Interface edits in a nanobody modelled against a Lachnospiraceae PqqD family protein

The starting design is a nanobody that sits on its target, a PqqD family protein from Lachnospiraceae, mainly through CDR3, which pairs with a strand and reaches onto a helix. All structures and binding outcomes here are computational predictions, not measurements.

Target: MERDEKSSVTLSSSETQEHLPEGTKEENVRVFRANPNFLLREVAGESVLVPVGEAGMFENSVISLNETCSFLWKLFQEPRSAEDVIAEARKEYSDPDGEMEQGIKDFIREYLQYGLLKEE

Starting design: QGQLVESGGGLVQPGGSLRLSCADAGDTRGVVYMAWYRQAPGKERELVARIYSDGSIEYADFVKGRFTISRDNAKSTLYLQMNSLKPEDTAMYYCARQQRISPGVYITYWGQGTRVTVSA

Computed backbone of the complex, before any changes:
């Protein structure tokens, strides 16, 4: 019955330096959701986002998603933070060296830039 | 943008040939592939052939051997030579260009389509 996780070290002894808040003063939990003007569909065996309302620059086009992007898109059908999505992705995919986190952050940044995601 | 214009469709007897053309006036930087798709009445749109920017080519199983995709880069024109046509090839044929517009965002533009009818 020794099941408690031993997140032992109140880290305080391992040096208070590892927390990164130093030098940055923000980081409210930001929450994102998929823009409802784009629907996920399968076309010719590929996942795509099809504009169904106001689409802007995407008239007469679709956004092509690979398997990973399709997975992330589905998660954002509900409001989620980047940290929530990273945690979910770790349950489904291996990440040999931590590039998953940056990839998900890049996904969010780019999809916001193009209006595919919206911040809540 | 929707700068793809297909031509060359028409009515042809079984066993006949047609050559489809797709004029592409759009910016081709970042192109991943150009492709032909088709959609028969009552069916889902399906891939016919793709030609990738490195020159490699894919054909759907049903058309391998009868159709040839090619591209004239100097004229920004995609072709589909269709030989030994069958009634089952009757469909609307669409030109497409997939383009990477940012590191994580891929967009596919569609033409308006050209109709091919193969009737006995």
């Amino acid at each position: 019955m020794e099941r408690d996780e031993k997140s032992s070290v109140t880290l305080s002894s391992s040096e208070t330096q590892e927390h990164l808040p130093e030098g940055t003063k923000e980081e409210n939990v930001r929450v994102f959701r998929a823009n409802p003007n784009f629907l996920l569909r399968e076309v010719a065996g590929e996942s795509v986002l099809v504009p169904v309302g106001e689409a802007g620059m995407f008239e007469n086009s679709v956004i092509s998603l690979n398997e990973t992007c399709s997975f992330l898109w589905k998660l954002f059908q509900e409001p989620r933070s980047a940290e929530d999505v990273i945690a979910e992705a770790r349950k489904e995919y291996s990440d040999p060296d931590g590039e998953m986190e940056q990839g998900i952050k890049d996904f969010i940044r780019e999809y916001l830039q193009y209006g595919l995601l919206k911040e809540e | 943008q929707g700068q793809l214009v297909e031509s060359g469709g028409g009515l042809v007897q079984p066993g006949g040939s047609l050559r489809l053309s797709c004029a592409d006036a759009g910016d081709t930087r970042g192109v991943v592939y150009m492709a032909w798709y088709r959609q028969a009445p009552g069916k889902e749109r399906e891939l016919v052939a793709r030609i990738y920017s490195d020159g490699s080519i894919e054909y759907a199983d049903f058309v391998k051997g009868r159709f040839t995709i090619s591209r004239d880069n100097a004229k920004s024109t995609l072709y589909l030579q269709m030989n030994s046509l069958k009634p089952e090839d009757t469909a609307m044929y669409y030109c497409a260009r997939q383009q990477r517009i940012s590191p994580g965002v891929y967009i596919t533009y569609w033409g308006q389509g050209t109709r091919v009818t193969v009737s006995a």

Numbering runs sequentially along each chain, without an antibody scheme, and residues are the binder's unless marked as the target's. Tyr106 and Thr108 form backbone hydrogen bonds with target Ser64 and Val62, while residues 101 to 105 lie against the helix bearing target Glu110, Tyr111 and Tyr114. Outside CDR3, Tyr37 touches target Ala44 and Arg50 forms a salt bridge with target Glu46. Each mutant is made from and compared with the template, the best design so far.

(1) With p.Gly104Leu, in CDR3, the modelled interface improves. Glycine offers only a backbone hydrogen bond to target Glu110. Leucine keeps it and lies against target Asp106, Phe107 and Glu110, probably covering helix surface that glycine leaves bare. The binder shifts, and Ser102 gains a hydrogen bond to target Glu110. This mutant becomes the template.

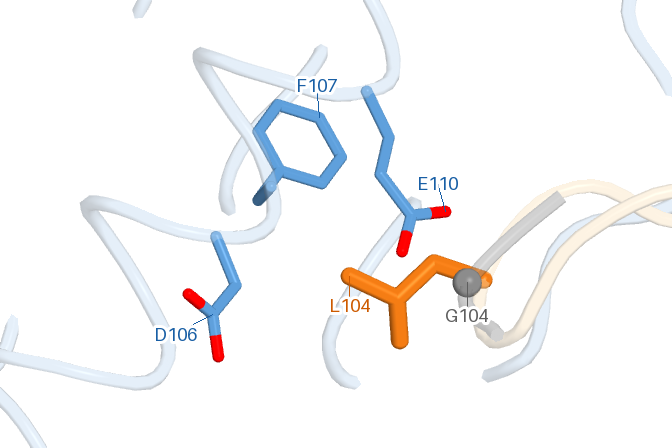
p.Gly104Leu, with the old residue gray, the new orange, and target Asp106, Phe107 and Glu110 blue. Throughout, dashed lines are the polar contacts of just the one model drawn; some don't hold up in repeat predictions, and the text doesn't count them.

(2) The mutant combining p.Ile101Val, p.Leu104Ile, p.Val105Ile and p.Tyr106Val ranks worse. Ile104 adds a contact with target Val9, but position 101 loses its backbone hydrogen bond to target Tyr114, position 105 leaves target Leu116, and Ile107 leaves target Phe58. The loop may fit less closely, though no single edit can be blamed.

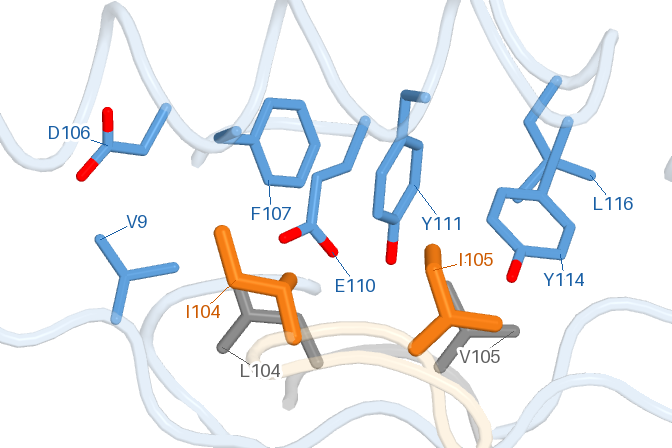
p.Leu104Ile and p.Val105Ile beside target Phe107, Glu110, Tyr111 and Tyr114.

(3) Together, p.Ile101Leu, p.Pro103Ala, p.Val105Ala and p.Tyr106Arg are predicted to be severely damaging. Arg106 preserves the strand pairing, but both alanines scarcely reach the helix. Losing the hydrophobic contact of Val105 with target Tyr111, Tyr114 and Leu116 is a plausible cause.

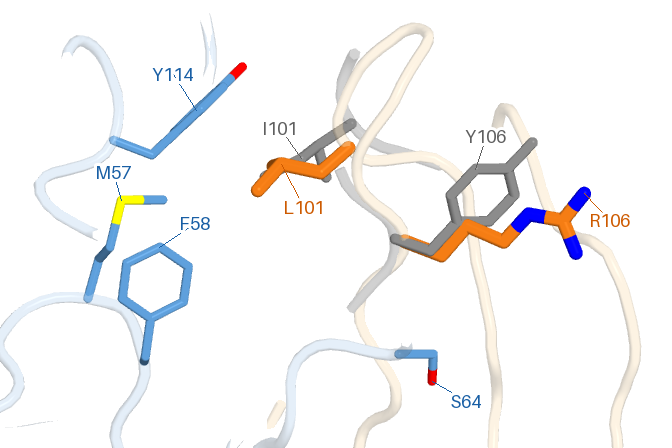
p.Tyr106Arg and p.Ile101Leu with target Phe58, Ser64 and Tyr114.

(4) With p.Ser56Arg in CDR2, plus p.Gln98Asn, p.Ile101Leu and p.Ile107Val, the modelled interface deteriorates. Arg56 newly bonds to the backbone of target Met1 but brings its positive charge near target Arg3. The shorter Asn98 loses the hydrogen bond to target Ser64. These costs may outweigh added hydrophobic contacts at 101 and 107.

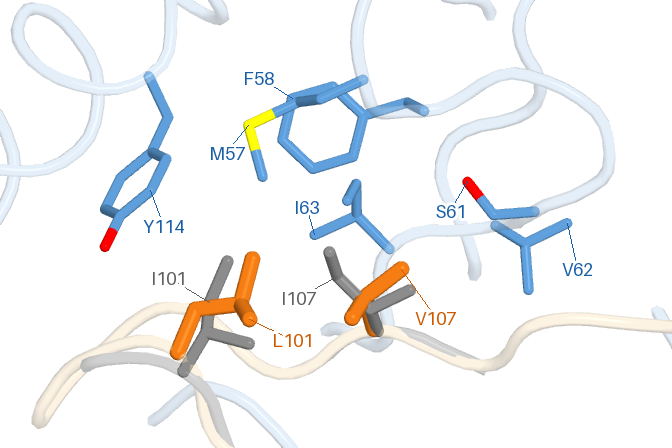
p.Ile107Val and p.Ile101Leu near target Phe58, Ile63 and Tyr114.

(5) The set p.Gln98Tyr, p.Ser102Leu, p.Leu104Phe and p.Tyr106Thr ranks far worse. Phe104 extends to target Cys69 and Gly103, yet positions 98, 101 and 102 lose their hydrogen bonds to target Ser64, Tyr114 and Glu110, respectively. The extra bulk apparently does not compensate.

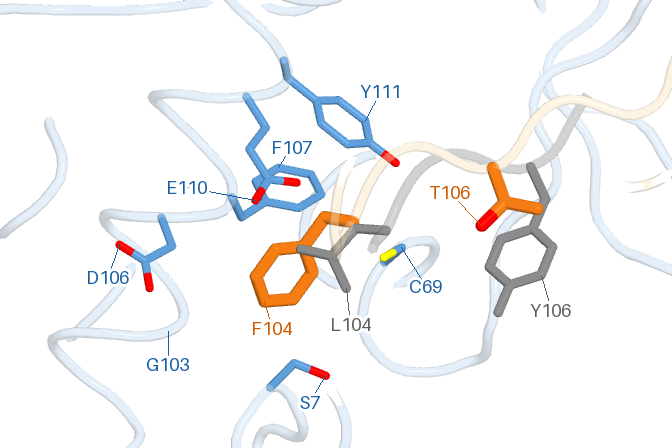
p.Leu104Phe and p.Tyr106Thr with target Cys69, Phe107 and Glu110.

(6) Combining p.Gln98Tyr, p.Pro103Arg and p.Tyr109Leu is predicted to be advantageous. Where proline rests on target Glu110, Arg103 forms a salt bridge with target Asp106, and position 109 moves from target Ser61 to target Asn60. Charge pairing on this acidic helix face may outweigh lost hydrogen bonds to target Ser64 and Tyr114, although it is not tested alone. All three edits enter the template.

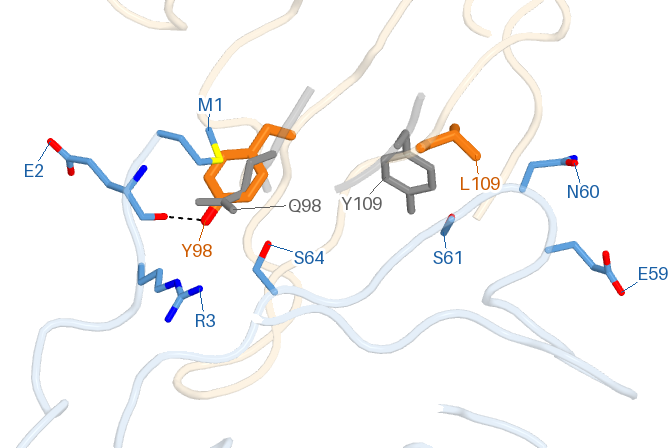
p.Gln98Tyr and p.Tyr109Leu beside target Asn60, Ser61 and Ser64.

(7) With p.Tyr98Arg, p.Ile101Leu, p.Arg103Pro and p.Leu109Tyr, the modelled interface deteriorates sharply. Arg98 gains a salt bridge to target Glu46, but the one to target Asp106 disappears, position 101 leaves target Phe58, and the binder shifts. One salt bridge seemingly cannot stand in for another here.

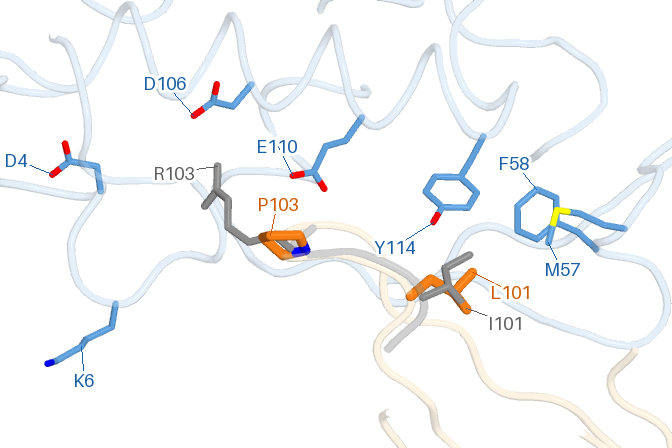
p.Ile101Leu and p.Arg103Pro with target Phe58, Asp106, Glu110 and Tyr114.

(8) The single edit p.Tyr106His is predicted to be tolerated, ranking about level with the template, which is retained. Both residues bond to target Ser64 backbone to backbone, which probably explains why the swap matters little.

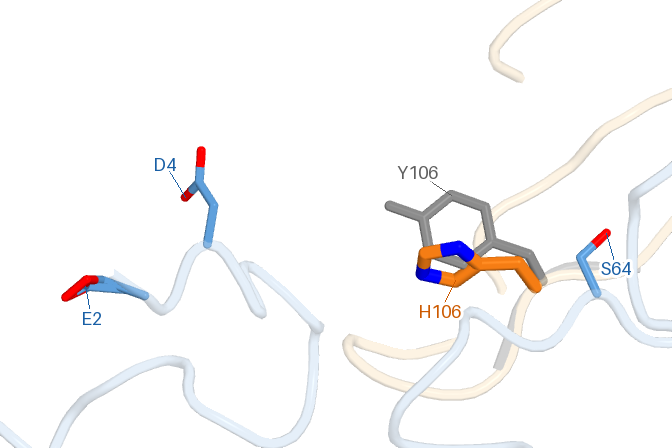
p.Tyr106His near target Glu2, Asp4 and Ser64.

(9) On its own, p.Ile101Asp ranks far worse. Isoleucine lies against target Phe58 and Tyr114, whereas aspartate keeps only the tyrosine and hydrogen bonds to it. That bond probably cannot repay the cost of placing a charge on a hydrophobic patch.

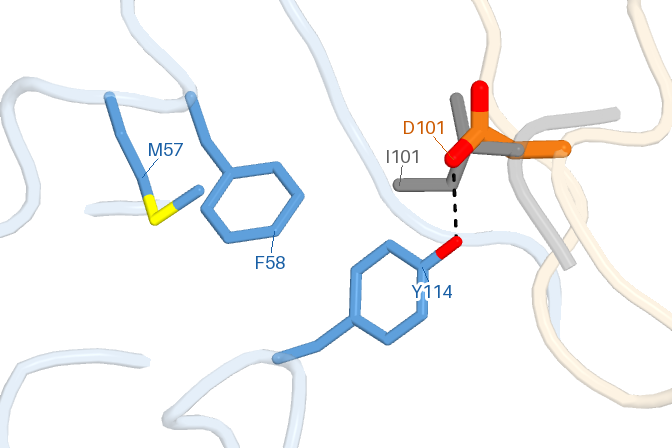
p.Ile101Asp beside target Met57, Phe58 and Tyr114.

(10) The mutant carrying p.Ser102Gly, p.Val105Ile, p.Tyr106Ser and p.Ile107Phe ranks better. Ile105 keeps valine's contacts and adds target Phe58 and Glu110, while Ile101 now meets target Met57. Phe107 and Ser106 preserve their predecessors' contacts, and Gly102 gives up a hydrogen bond to target Glu110. Fuller hydrophobic packing may explain the gain, but Ile105 also occurs in mutant 2, so context probably matters. All four edits are carried forward.

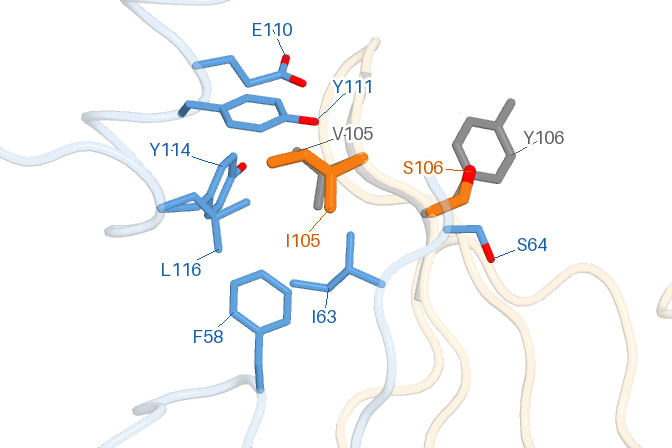
p.Val105Ile and p.Tyr106Ser with target Phe58, Ser64, Tyr111 and Tyr114.

(11) Introducing p.Ile101Met, p.Leu104Ser and p.Leu109Ile is predicted to be highly damaging. Met101 keeps the same partners, but Ile109 only grazes target Asn60 and the binder moves. Ser104 trades leucine's packing against the helix for a side-chain hydrogen bond to target Glu110, probably a poor exchange.

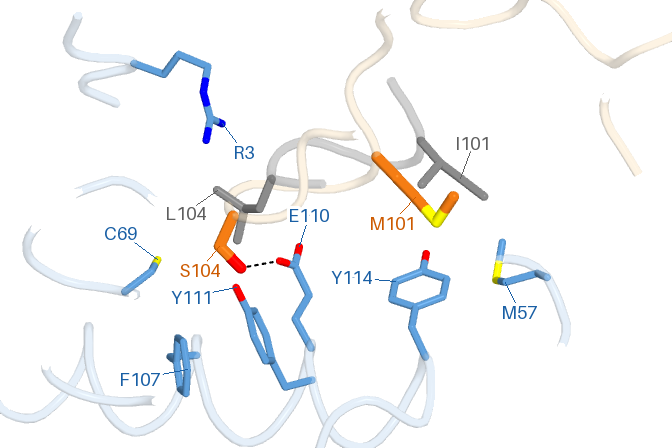
p.Leu104Ser and p.Ile101Met near target Met57, Phe107, Glu110 and Tyr114.

(12) After p.Ile101Leu, p.Arg103Pro and p.Leu109Tyr, the modelled interface deteriorates. In a shifted pose, Leu101 adds target Phe58 and Tyr109 hydrogen bonds to target Asn60. Proline, lacking both a charge and a backbone NH, loses arginine's bonds to target Asp106 and Glu110, which may be the greater effect.

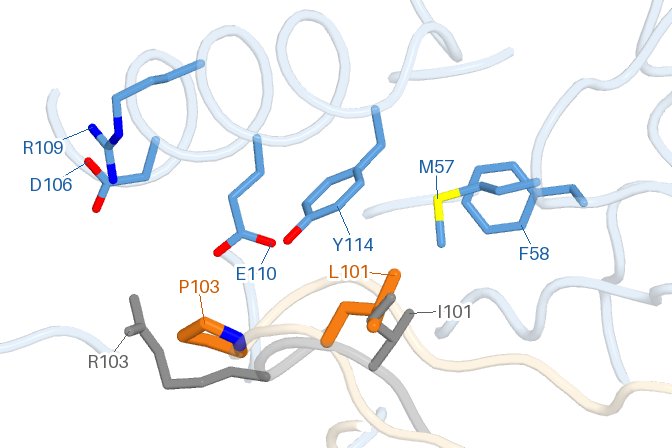
p.Ile101Leu and p.Arg103Pro beside target Met57, Phe58, Asp106 and Glu110.

(13) The combination of p.Ile101Met, p.Arg103Leu, p.Leu104Lys and p.Leu109Arg ranks far worse. The binder repositions, and Arg109 bonds to the backbone of target Met57 and Glu59. Likely costs are the lost salt bridge to target Asp106 and a charged Lys104 beside target Cys69 and Phe107.

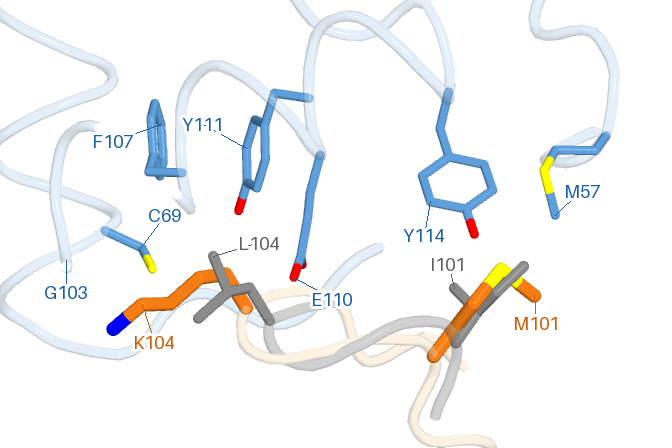
p.Leu104Lys and p.Ile101Met with target Met57, Cys69, Phe107 and Tyr114.

(14) Jointly, p.Tyr98Asn, p.Arg103Ser and p.Ile105Leu are predicted to be strongly damaging. Position 98 remains marginal. Ser103 hydrogen bonds to target Glu110 but loses target Asp106, and Leu105, branched differently from isoleucine, loses target Phe58 and Glu110. Both charge and shape may contribute.

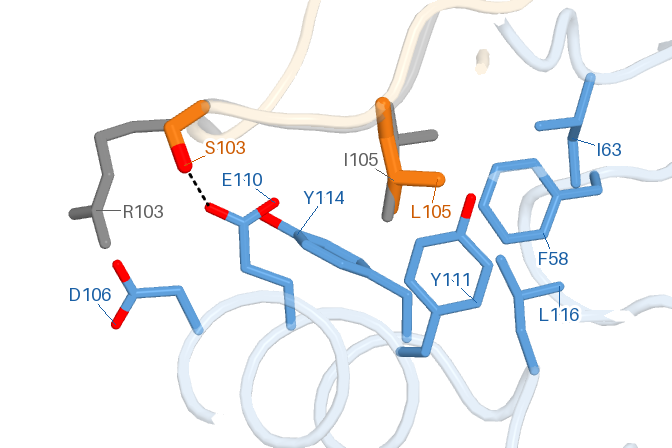
p.Ile105Leu and p.Arg103Ser near target Phe58, Asp106, Glu110 and Tyr111.

(15) With p.Gly102Lys, p.Leu104Val and p.Ser106His, the modelled interface deteriorates greatly. Val104 leaves target Asp106, and Arg103 loses its backbone bond to target Glu110. However, all three new residues gain contacts, including some with target Lys6, Ser7 and Ser8, so the contacts do not readily explain so large a decline.

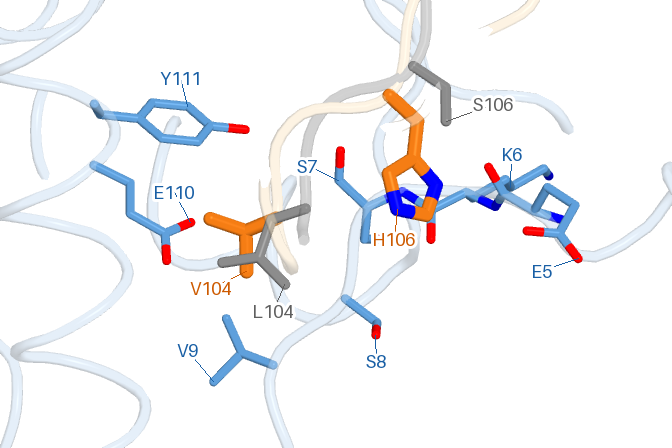
p.Leu104Val and p.Ser106His beside target Lys6, Ser7, Ser8 and Glu110.

(16) Restoring starting residues through p.Arg103Pro, p.Ile105Val, p.Phe107Ile and p.Leu109Tyr ranks far worse. The binder shifts, the salt bridge to target Asp106 goes, and positions 105 and 107 lose target Phe58 and Ile63, respectively. New hydrogen bonds involving the backbone appear insufficient to compensate.

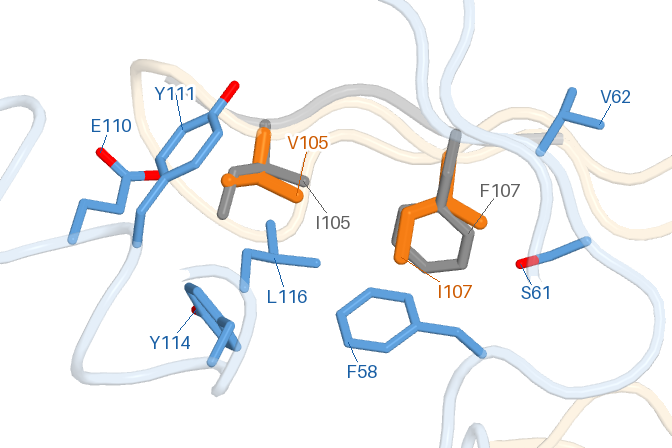
p.Ile105Val and p.Phe107Ile with target Phe58, Tyr111 and Tyr114.

(17) Alone, p.Leu104Tyr is predicted to be tolerated, leaving the rank essentially unchanged. Tyrosine keeps leucine's helix contacts and adds target Ser7, Ser8, Val9 and Tyr111. The site seems to accommodate a ring without rewarding it, and the template keeps leucine.

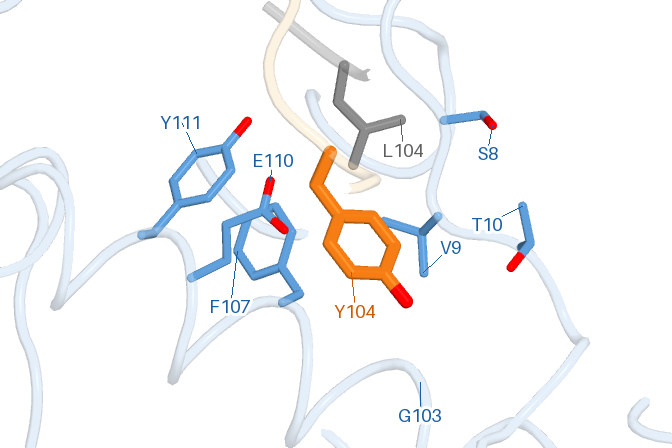
p.Leu104Tyr near target Ser8, Val9, Phe107 and Tyr111.

The best design overall is mutant 10, which ranks far better than the start. It carries p.Gln98Tyr, p.Ser102Gly, p.Pro103Arg, p.Gly104Leu, p.Val105Ile, p.Tyr106Ser, p.Ile107Phe and p.Tyr109Leu.

Final design: QGQLVESGGGLVQPGGSLRLSCADAGDTRGVVYMAWYRQAPGKERELVARIYSDGSIEYADFVKGRFTISRDNAKSTLYLQMNSLKPEDTAMYYCARYQRIGRLISFTLWGQGTRVTVSA

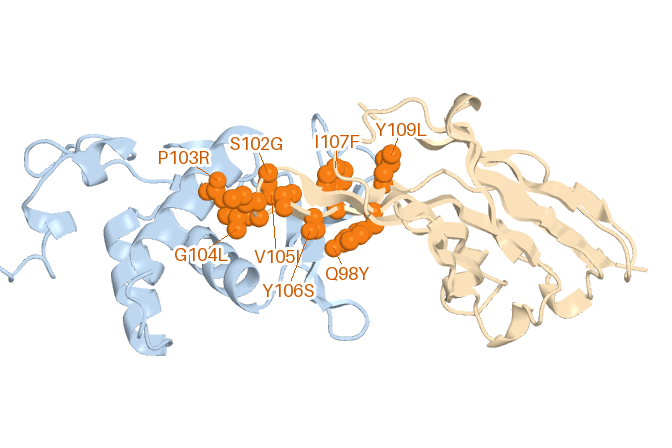
The final complex, with the target pale blue, the binder pale orange and side chains differing from the start as orange spheres.

The predictions favor a CDR3 that pairs its backbone at 106, 108 and 110 with target Ser64, Val62 and Asn60 while laying hydrophobic side chains on the neighboring helix and loop. Single edits give the firmest guidance: leucine or tyrosine at 104 against target Phe107, and nonpolar isoleucine over aspartate at 101 beside target Tyr114. Position 106 works through its backbone and accepts several side chains.

Less certainly, combined edits favor arginine at 103 facing target Asp106, isoleucine at 105 among target Phe58, Tyr111, Tyr114 and Leu116, phenylalanine at 107 on target Phe58 and Ile63, and leucine at 109 by target Asn60. The predictions argue against charge at 101 and probably 104, against small residues at 104 or 105, and against giving up Arg103 for extra contacts elsewhere.